Designing an antibody against a phage tail protein

The surface this antibody covers on its target, a phage tail protein, is a patch of beta strands bordered by loops and the start of the chain. Aromatic and aliphatic side chains lie there among charged ones. All structures and binding effects described here are computed, and none has been measured.

The target sequence is: MAFKAKLVVAGKERNILSVDYGMLQETDASGRPSSISRGGKIHITVESTGDTDLFEWMTNSFERKDGSIVFLKRDSEATLKELKFKEAYIVKYQEDFDATGNQPLKETFTLSAKEIELGTGKHVNEWV

The starting antibody Fv is: VH: EVQLVESGGGLVQPGGSLRLSCAASGFGLFFSVIHWVRQAPGKGLEWVASIFAVIDDTSYADSVKGRFTISADTSKNTAYLQMNSLRAEDTAVYYCARDLGPVSGELSTIMAYWGQGTLVTVSS VL: DIQMTQSPSSLSASVGDRVTITCRASQSIDDELAWYQQKPGKAPKLLIYSADTLQSGVPSRFSGSRSGTDFTLTISSLQPEDFATYYCQQDYSDTWTFGQGTKVEIK

The predicted pose of the binder on its target:
């Protein structure tokens, strides 16, 4: 059995190729921890939709967006579930091109969200 | 590297309760599928319960439905199996196992990584 | 629930023998079958997933195949470390059913 995932943000769906939970602590020039939230980073790789929306979101440092990660069971007509995020921003962005031309263009980025909610109304407020 | 360590097994009387823990390291539980699988002495493997923590999607074998509850605490990177109303036939080594990870853009539920197990004995 | 019927329940073989173990699903499960090896006192170890794909680190003498609802694990030349119990398991449904196991013993 397998699950598929889609990123839904800014009116578009993108197939998620990988998703992972990460912890990140940034330091200032002296090597001391900066005042950023520990954990709560989601590392995502998606198939590109051929637009610049994610890049533009990343480059606008004040832009926060709401969206969701939608999970589907691959092999059944089973329940659609979603993980909603609010006031998220992109803290890291990379675009990948396969020089052989055999794979779709990929976008890899890291989300930081103020609030994350399961589709059933359960809040997951703590990232570690 | 991926590691899973079960704990909480022991001797308990019929009708009693135990809580098993599955402490994970080398990966985060939030986007993982965790399974509990048991093996009675001298018997084969029996799937017990599974959880996909991020969407709180749980499944249970008919033999434990209503008595066992699987859960996850992502802040402790630990999954749990709460076992209530224990019976003699629940006597087994209990393993936790993790999915294979993303393969070709999909999260497989295949039990790729296993702990070493914890023994539960239900006896008078 | 999907039933997985594994045969034989046990077999005896010598080092160097070709060994085959079969597993039959009670319904179509596509390629959603895994094979595990378990030695006494140890956790199961994944050998093969998706019917025929070797897990990383598994020796190439292990192979899997499918014909309809019949699945086969083959060990091309049995080694001393291959004496163990083998399980098939369907990954098609959310009930993750195992076969009964096949014990491979030294002759």
């Amino acid at each position: 059995m397998a699950f598929k995932a889609k990123l839904v943000v800014a009116g578009k769906e993108r197939n998620i190729l990988s998703v992972d939970y990460g912890m990140l602590q940034e330091t200032d020039a002296s090597g001391r921890p900066s005042s950023i939230s520990r954990g709560g980073k989601i590392h995502i790789t998606v198939e590109s939709t051929g637009d610049t929306d994610l890049f533009e979101w990343m480059t606008n440092s004040f832009e926060r967006k709401d969206g969701s990660i939608v999970f589907l069971k691959r092999d059944s007509e089973a329940t659609l579930k979603e993980l909603k995020f609010k006031e998220a921003y992109i803290v890291k962005y990379q675009e990948d091109f396969d020089a052989t031309g055999n794979q779709p263009l990929k976008e890899t980025f890291t989300l930081s969200a103020k609030e994350i909610e399961l589709g059933t109304g359960k809040h997951v407020n703590e990232w570690v | 590297e991926v590691q899973l360590v079960e704990s909480g097994g022991g001797l308990v009387q019929p009708g009693g309760s135990l809580r098993l823990s599955c402490a994970a390291s080398g990966f985060g539980l939030f986007f993982s599928v965790i399974h509990w699988v048991r093996q009675a002495p001298g018997k084969g493997l029996e799937w017990v319960a599974s959880i996909f923590a991020v969407i709180d999607d749980t499944s249970y074998a008919d033999s434990v439905k209503g008595r066992f509850t699987i859960s996850a605490d992502t802040s402790k990177n630990t999954a749990y199996l709460q076992m209530n109303s224990l019976r003699a036939e629940d006597t087994a080594v209990y393993y936790c196992a993790r999915d294979l990870g993303p393969v070709s853009g999909e999260l497989s539920t295949i039990m790729a990584y296993w702990g070493q197990g914890t023994l539960v004995t239900v006896s008078s | 629930d999907i039933q997985m019927t594994q045969s034989p329940s046990s077999l005896s073989a010598s080092v160097g023998d070709r060994v085959t173990i079969t597993c039959r699903a009670s319904q179509s499960i596509d390629d959603e079958l895994a094979w595990y090896q378990q030695k006494p006192g140890k956790a199961p170890k994944l050998l093969i997933y998706s019917a025929d794909t070797l897990q990383s680190g598994v020796p190439s003498r292990f192979s899997g195949s499918r014909s309809g609802t019949d699945f086969t694990l083959t060990i091309s030349s049995l080694q001393p470390e291959d004496f163990a119990t083998y399980y098939c398991q369907q990954d098609y449904s959310d009930t993750w059913t195992f076969g009964q196991g096949t014990k491979v013993e030294i002759k």

Residues are numbered sequentially along each chain, not by an antibody scheme. Antibody residues carry VH or VL, and the others belong to the target. Each mutant is built on the parent sequence, the best design so far, and compared with it.

Is VH L29I + VH D57Y a stronger binder than the starting design?

Prediction: No, weaker. VH Y57, in CDR-H2, gives up the aspartate's salt bridge to target K73 and leans on F3 instead. Neither residue at VH 29 keeps a steady contact. The antibody shifts, and VH F31 loses I42 and L83, but either substitution could be responsible. The parent sequence stays.

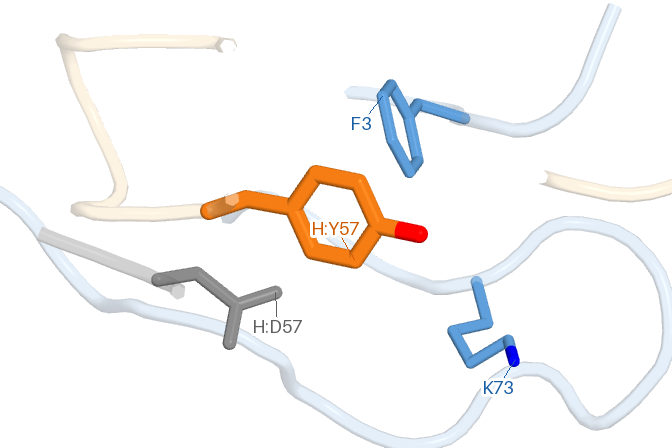
VH D57Y beside target F3 and K73, with the old side chain gray, the new one orange and target residues blue. Each close-up shows one of several predicted models, with close polar atoms joined by dashes; the discussion ignores those that don't recur across predictions.

In terms of binding, is VH L107F + VL E32D + VL D91Y an improvement or a regression?

Prediction: Neither; it performs about on par. VH F107, in CDR-H3, keeps the backbone hydrogen bond to target F3 and extends its packing to K4, A5, I16 and V19. Both VL substitutions drop a hydrogen bond to the M1 backbone, and salt bridges to K73 and K4 disappear elsewhere. Gains and losses may cancel, and nothing is carried forward.

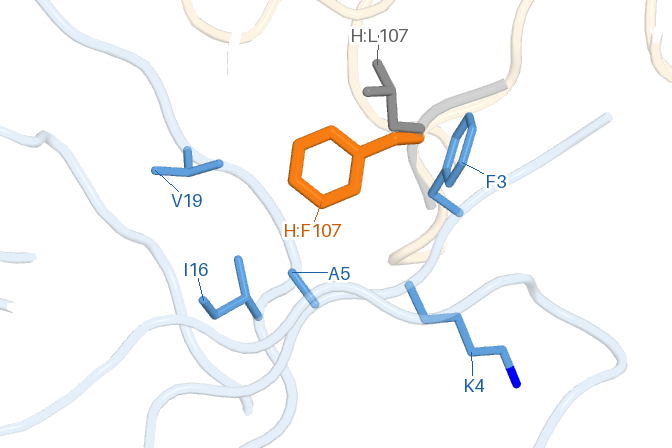
VH L107F with target F3, K4, A5, I16 and V19.

Does VH F31R + VL S93R + VL D94T retain less affinity than the parent sequence?

Prediction: Yes, far less, and the mutant is dropped. No reliable binding pose emerges, so only the old contacts can guide us. VH F31, in CDR-H1, sits against target V19, D20, Y21, I42, F71 and L83, a mostly nonpolar site likely to suit arginine poorly. VL D94T also removes a charge that pairs with K73, while VL S93 only grazes M1.

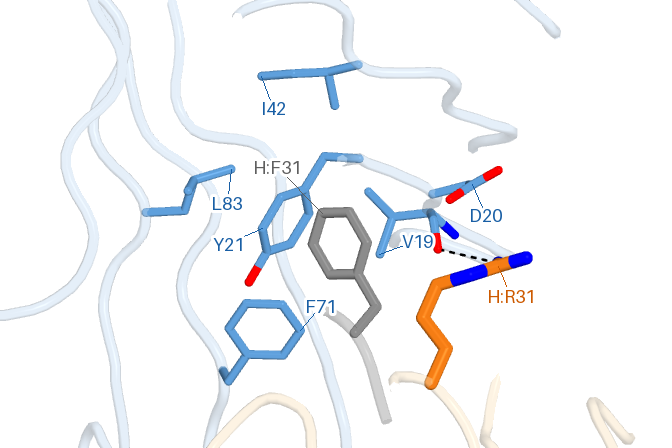
VH F31R with target V19, D20, Y21, I42, F71 and L83.

Is this binder improved by VH D57Y + VH P102M + VH L107F?

Prediction: It appears so, and this becomes the parent sequence. VH Y57 trades the K73 salt bridge for packing on target M1 and F3. Where proline touches only S18, the longer VH M102 also reaches I16 and L17. VH F107 spreads from F3 to K4, A5, V19 and F71. Broader nonpolar coverage plausibly explains the gain, though two of these substitutions have already appeared in mutants that brought none.

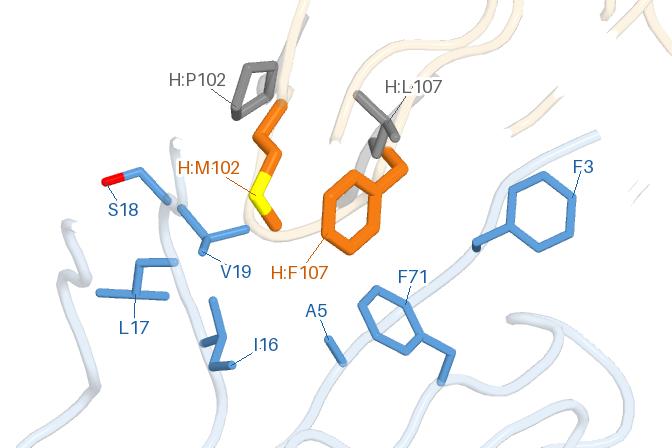
VH L107F and VH P102M with target F3, A5, I16, L17, S18, V19 and F71.

Would VH Y57R + VH F107Y disrupt binding to the target?

Prediction: Yes, binding is badly disrupted, so the parent sequence stands. VH R57 leaves target M1 and F3 and merely brushes L80. VH Y107 holds on to F3 but loses K4, A5, V19 and F71. Its added hydroxyl may be hard to bury there, and arginine may be unwelcome near K73.

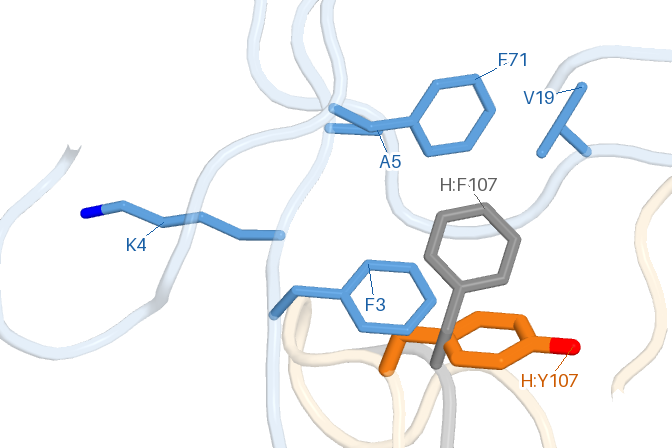
VH F107Y with target F3, K4, A5, V19 and F71.

Is VH A53V + VL E32D a stronger binder than the parent sequence?

Prediction: Yes, stronger, and both substitutions are kept. The shorter VL D32, in CDR-L1, preserves the salt bridge to target R74. It loses a hydrogen bond to M1 but no longer sits close to the like charge of D75, which may relieve repulsion. VH 53 has no steady target contact before or after, so any effect there is probably indirect. The credit cannot be divided.

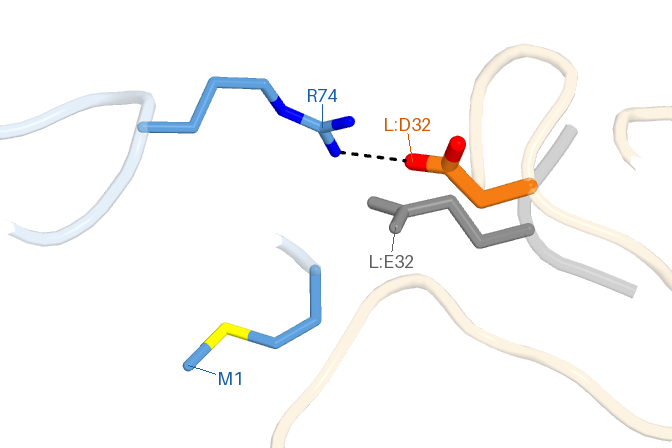
VL E32D with target M1 and R74.

For binding, is VH I55F + VH F107N an improvement or a regression?

Prediction: A large regression, and neither is kept. VH N107 retains its backbone hydrogen bond and packing with target F3, but the small polar side chain abandons K4, A5, V19 and F71. VH F55 keeps F71 and K81 while losing L80, and the pose moves. The backbone bond alone seems insufficient to secure this site.

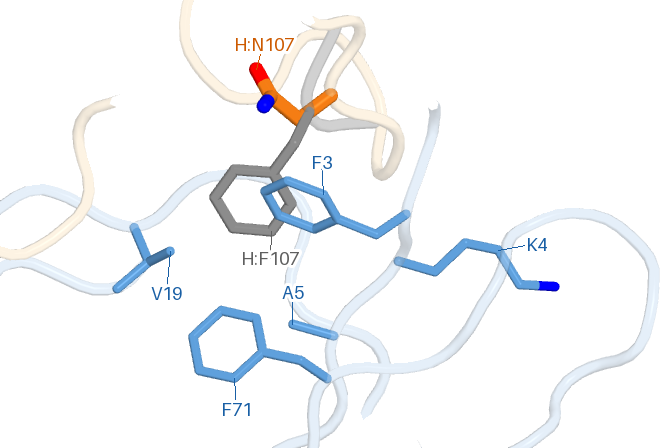
VH F107N with target F3, K4, A5, V19 and F71.

Does VH F31I + VH I55Y + VH E106Q retain less affinity than the parent sequence?

Prediction: Yes, much less, and the mutant is set aside. It has no trustworthy pose, so the cause is uncertain. Isoleucine may not fill the space VH F31 occupies by target V19, Y21, I42 and F71. Tyrosine is bulkier than VH I55, which rests on F71, L80 and K81, and glutamine cannot form the salt bridge between VH E106 and R74.

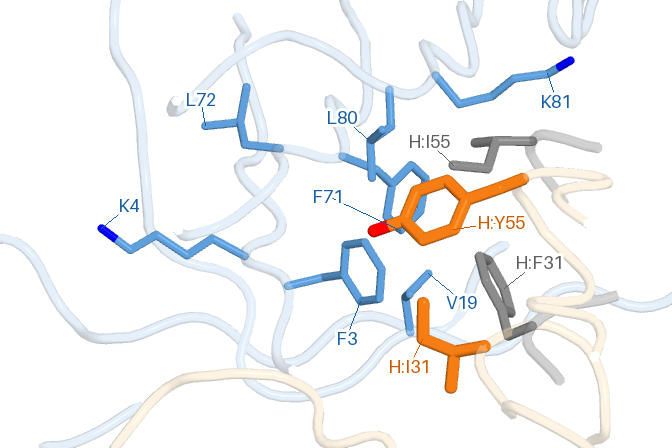
VH I55Y and VH F31I with target F3, V19, F71, L80 and K81.

Is this binder improved by VH F107I + VL Y92V + VL D94N?

Prediction: It appears not; binding worsens sharply, and the parent sequence remains. VH I107 keeps the backbone bond to target F3 but loses all of the ring's packing. In CDR-L3, VL 92 skims M1 as before, and VL N94 gains packing on it. The loss at VH 107 is the likeliest cause, suggesting that shape matters there as well as hydrophobicity.

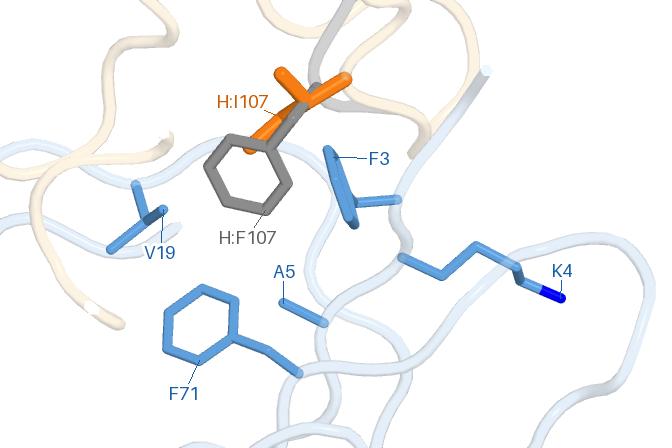
VH F107I with target F3, K4, A5, V19 and F71.

Would VH I55L + VH Y57H + VH G105M disrupt binding?

Prediction: Yes, severely, and none is adopted. In the parent sequence, VH Y57 packs on target F3, K73 and L80 and hydrogen bonds to K73, whereas histidine makes no lasting contact. VH L55 swaps L80 for F3, and VH M105 adds packing on N15 and L17. These additions apparently fail to offset the loss at VH 57 and the separation of VH F107 from K4 and A5.

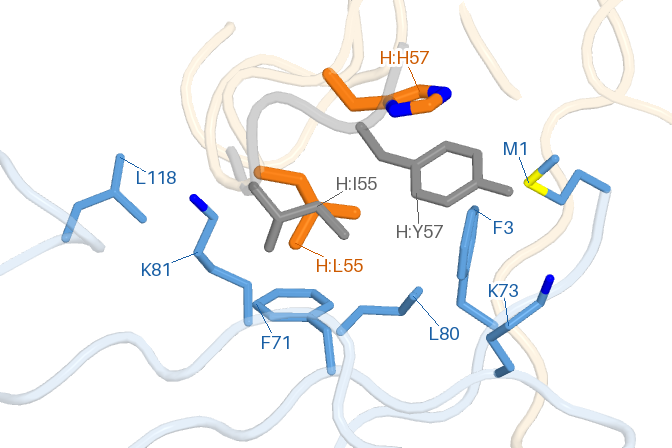
VH I55L and VH Y57H with target F3, F71, K73, L80 and K81.

Is VH Y57D + VH M102P a stronger binder than the parent sequence?

Prediction: No, far weaker, so tyrosine and methionine stay. Both substitutions restore starting residues, yet VH D57 does not recover its salt bridge or any steady contact. VH P102 keeps target S18 and loses L17. VH F107 is still present but slips off F71, suggesting that it benefits from one or both of the replaced side chains.

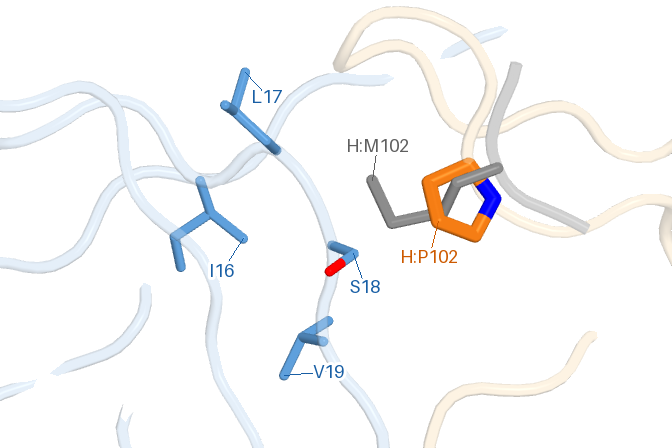
VH M102P with target I16, L17, S18 and V19.

In terms of binding, is VH G28S + VH V33I + VL D91Y an improvement or a regression?

Prediction: An improvement, giving a new parent sequence. VH S28 touches target Y21, where glycine has no steady contact. VH I33 packs on F3 as valine does, perhaps more snugly with its extra carbon. VL Y91 keeps the backbone hydrogen bond to M1, and VL D94 regains packing on that residue. Any of the substitutions could contribute.

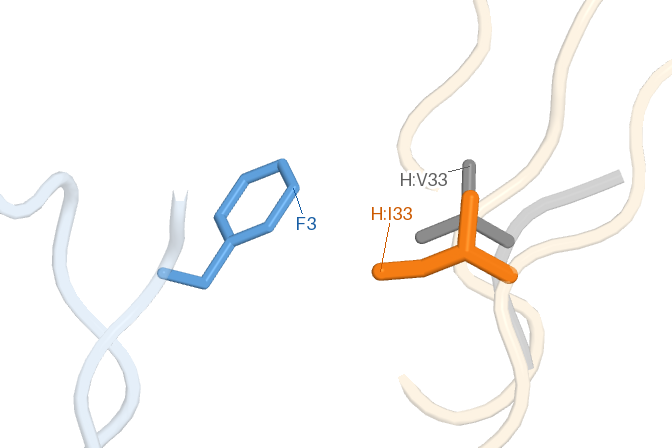
VH V33I with target F3.

Does VH F30L + VH V54P + VL Y91F retain less affinity than the parent sequence?

Prediction: Yes, it retains less and is not kept. Each new residue has the same partners as the old: VH 30 meets target Y21 and L83, VH 54 meets F71, and VL 91 bonds to M1. Only the packing of VH I33 on F3 is lost, so the contacts explain little. Proline might alter the shape of CDR-H2.

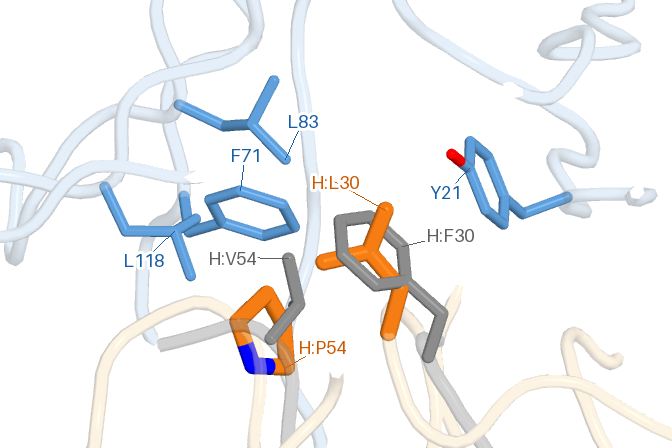
VH F30L and VH V54P with target Y21, F71 and L83.

Is this binder improved by VH S28G + VH Y57F + VL Y91R?

Prediction: It appears not; binding worsens, and the parent sequence holds. Without the hydroxyl, VH F57 loses the hydrogen bond to target K73 and packs only on F3. VH G28 hardly reaches Y21. VL R91 keeps its backbone bond to M1, but VH T109 lets go of that residue. Several small losses may add up.

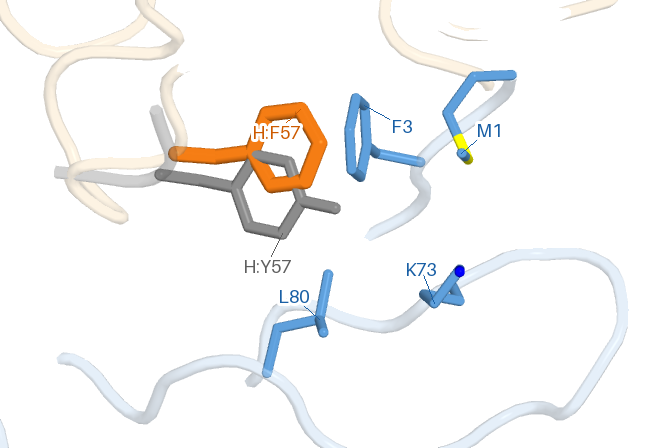
VH Y57F with target M1, F3, K73 and L80.

The best design carries VH G28S + V33I + A53V + D57Y + P102M + L107F and VL E32D + D91Y. It has a confidently modelled interface and is predicted to bind far better than the start.

Its sequence is: VH: EVQLVESGGGLVQPGGSLRLSCAASGFSLFFSIIHWVRQAPGKGLEWVASIFVVIDYTSYADSVKGRFTISADTSKNTAYLQMNSLRAEDTAVYYCARDLGMVSGEFSTIMAYWGQGTLVTVSS VL: DIQMTQSPSSLSASVGDRVTITCRASQSIDDDLAWYQQKPGKAPKLLIYSADTLQSGVPSRFSGSRSGTDFTLTISSLQPEDFATYYCQQYYSDTWTFGQGTKVEIK

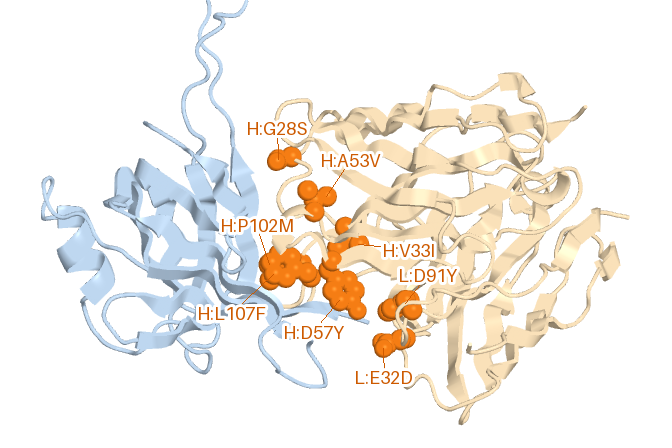
The final complex, with the target pale blue, the antibody pale orange and side chains that differ from the start as orange spheres.

What does this target want from a binder? The predictions favor close nonpolar packing around target F3, V19 and F71. Phenylalanines at VH 31 and VH 107 appear central, supported by VH F52 and the aliphatic VH I33, V54 and I55. They also favor tyrosine at VH 57, offering a ring to F3 and a hydrogen bond to K73, and a long, flexible methionine at VH 102 along I16 to S18. VH S28 and F30 cover Y21.

At the polar rim, the favored design pairs VH E106 and the short VL D32 with target R74, keeping clear of D75. It holds the M1 backbone through VH T109, VL Y91 and VL Y92.

The predictions argue against replacing VH F31, F107 or Y57, even with similar side chains, and against putting charge into the nonpolar center. Because every mutant combines substitutions, these preferences are inferences from recurring patterns.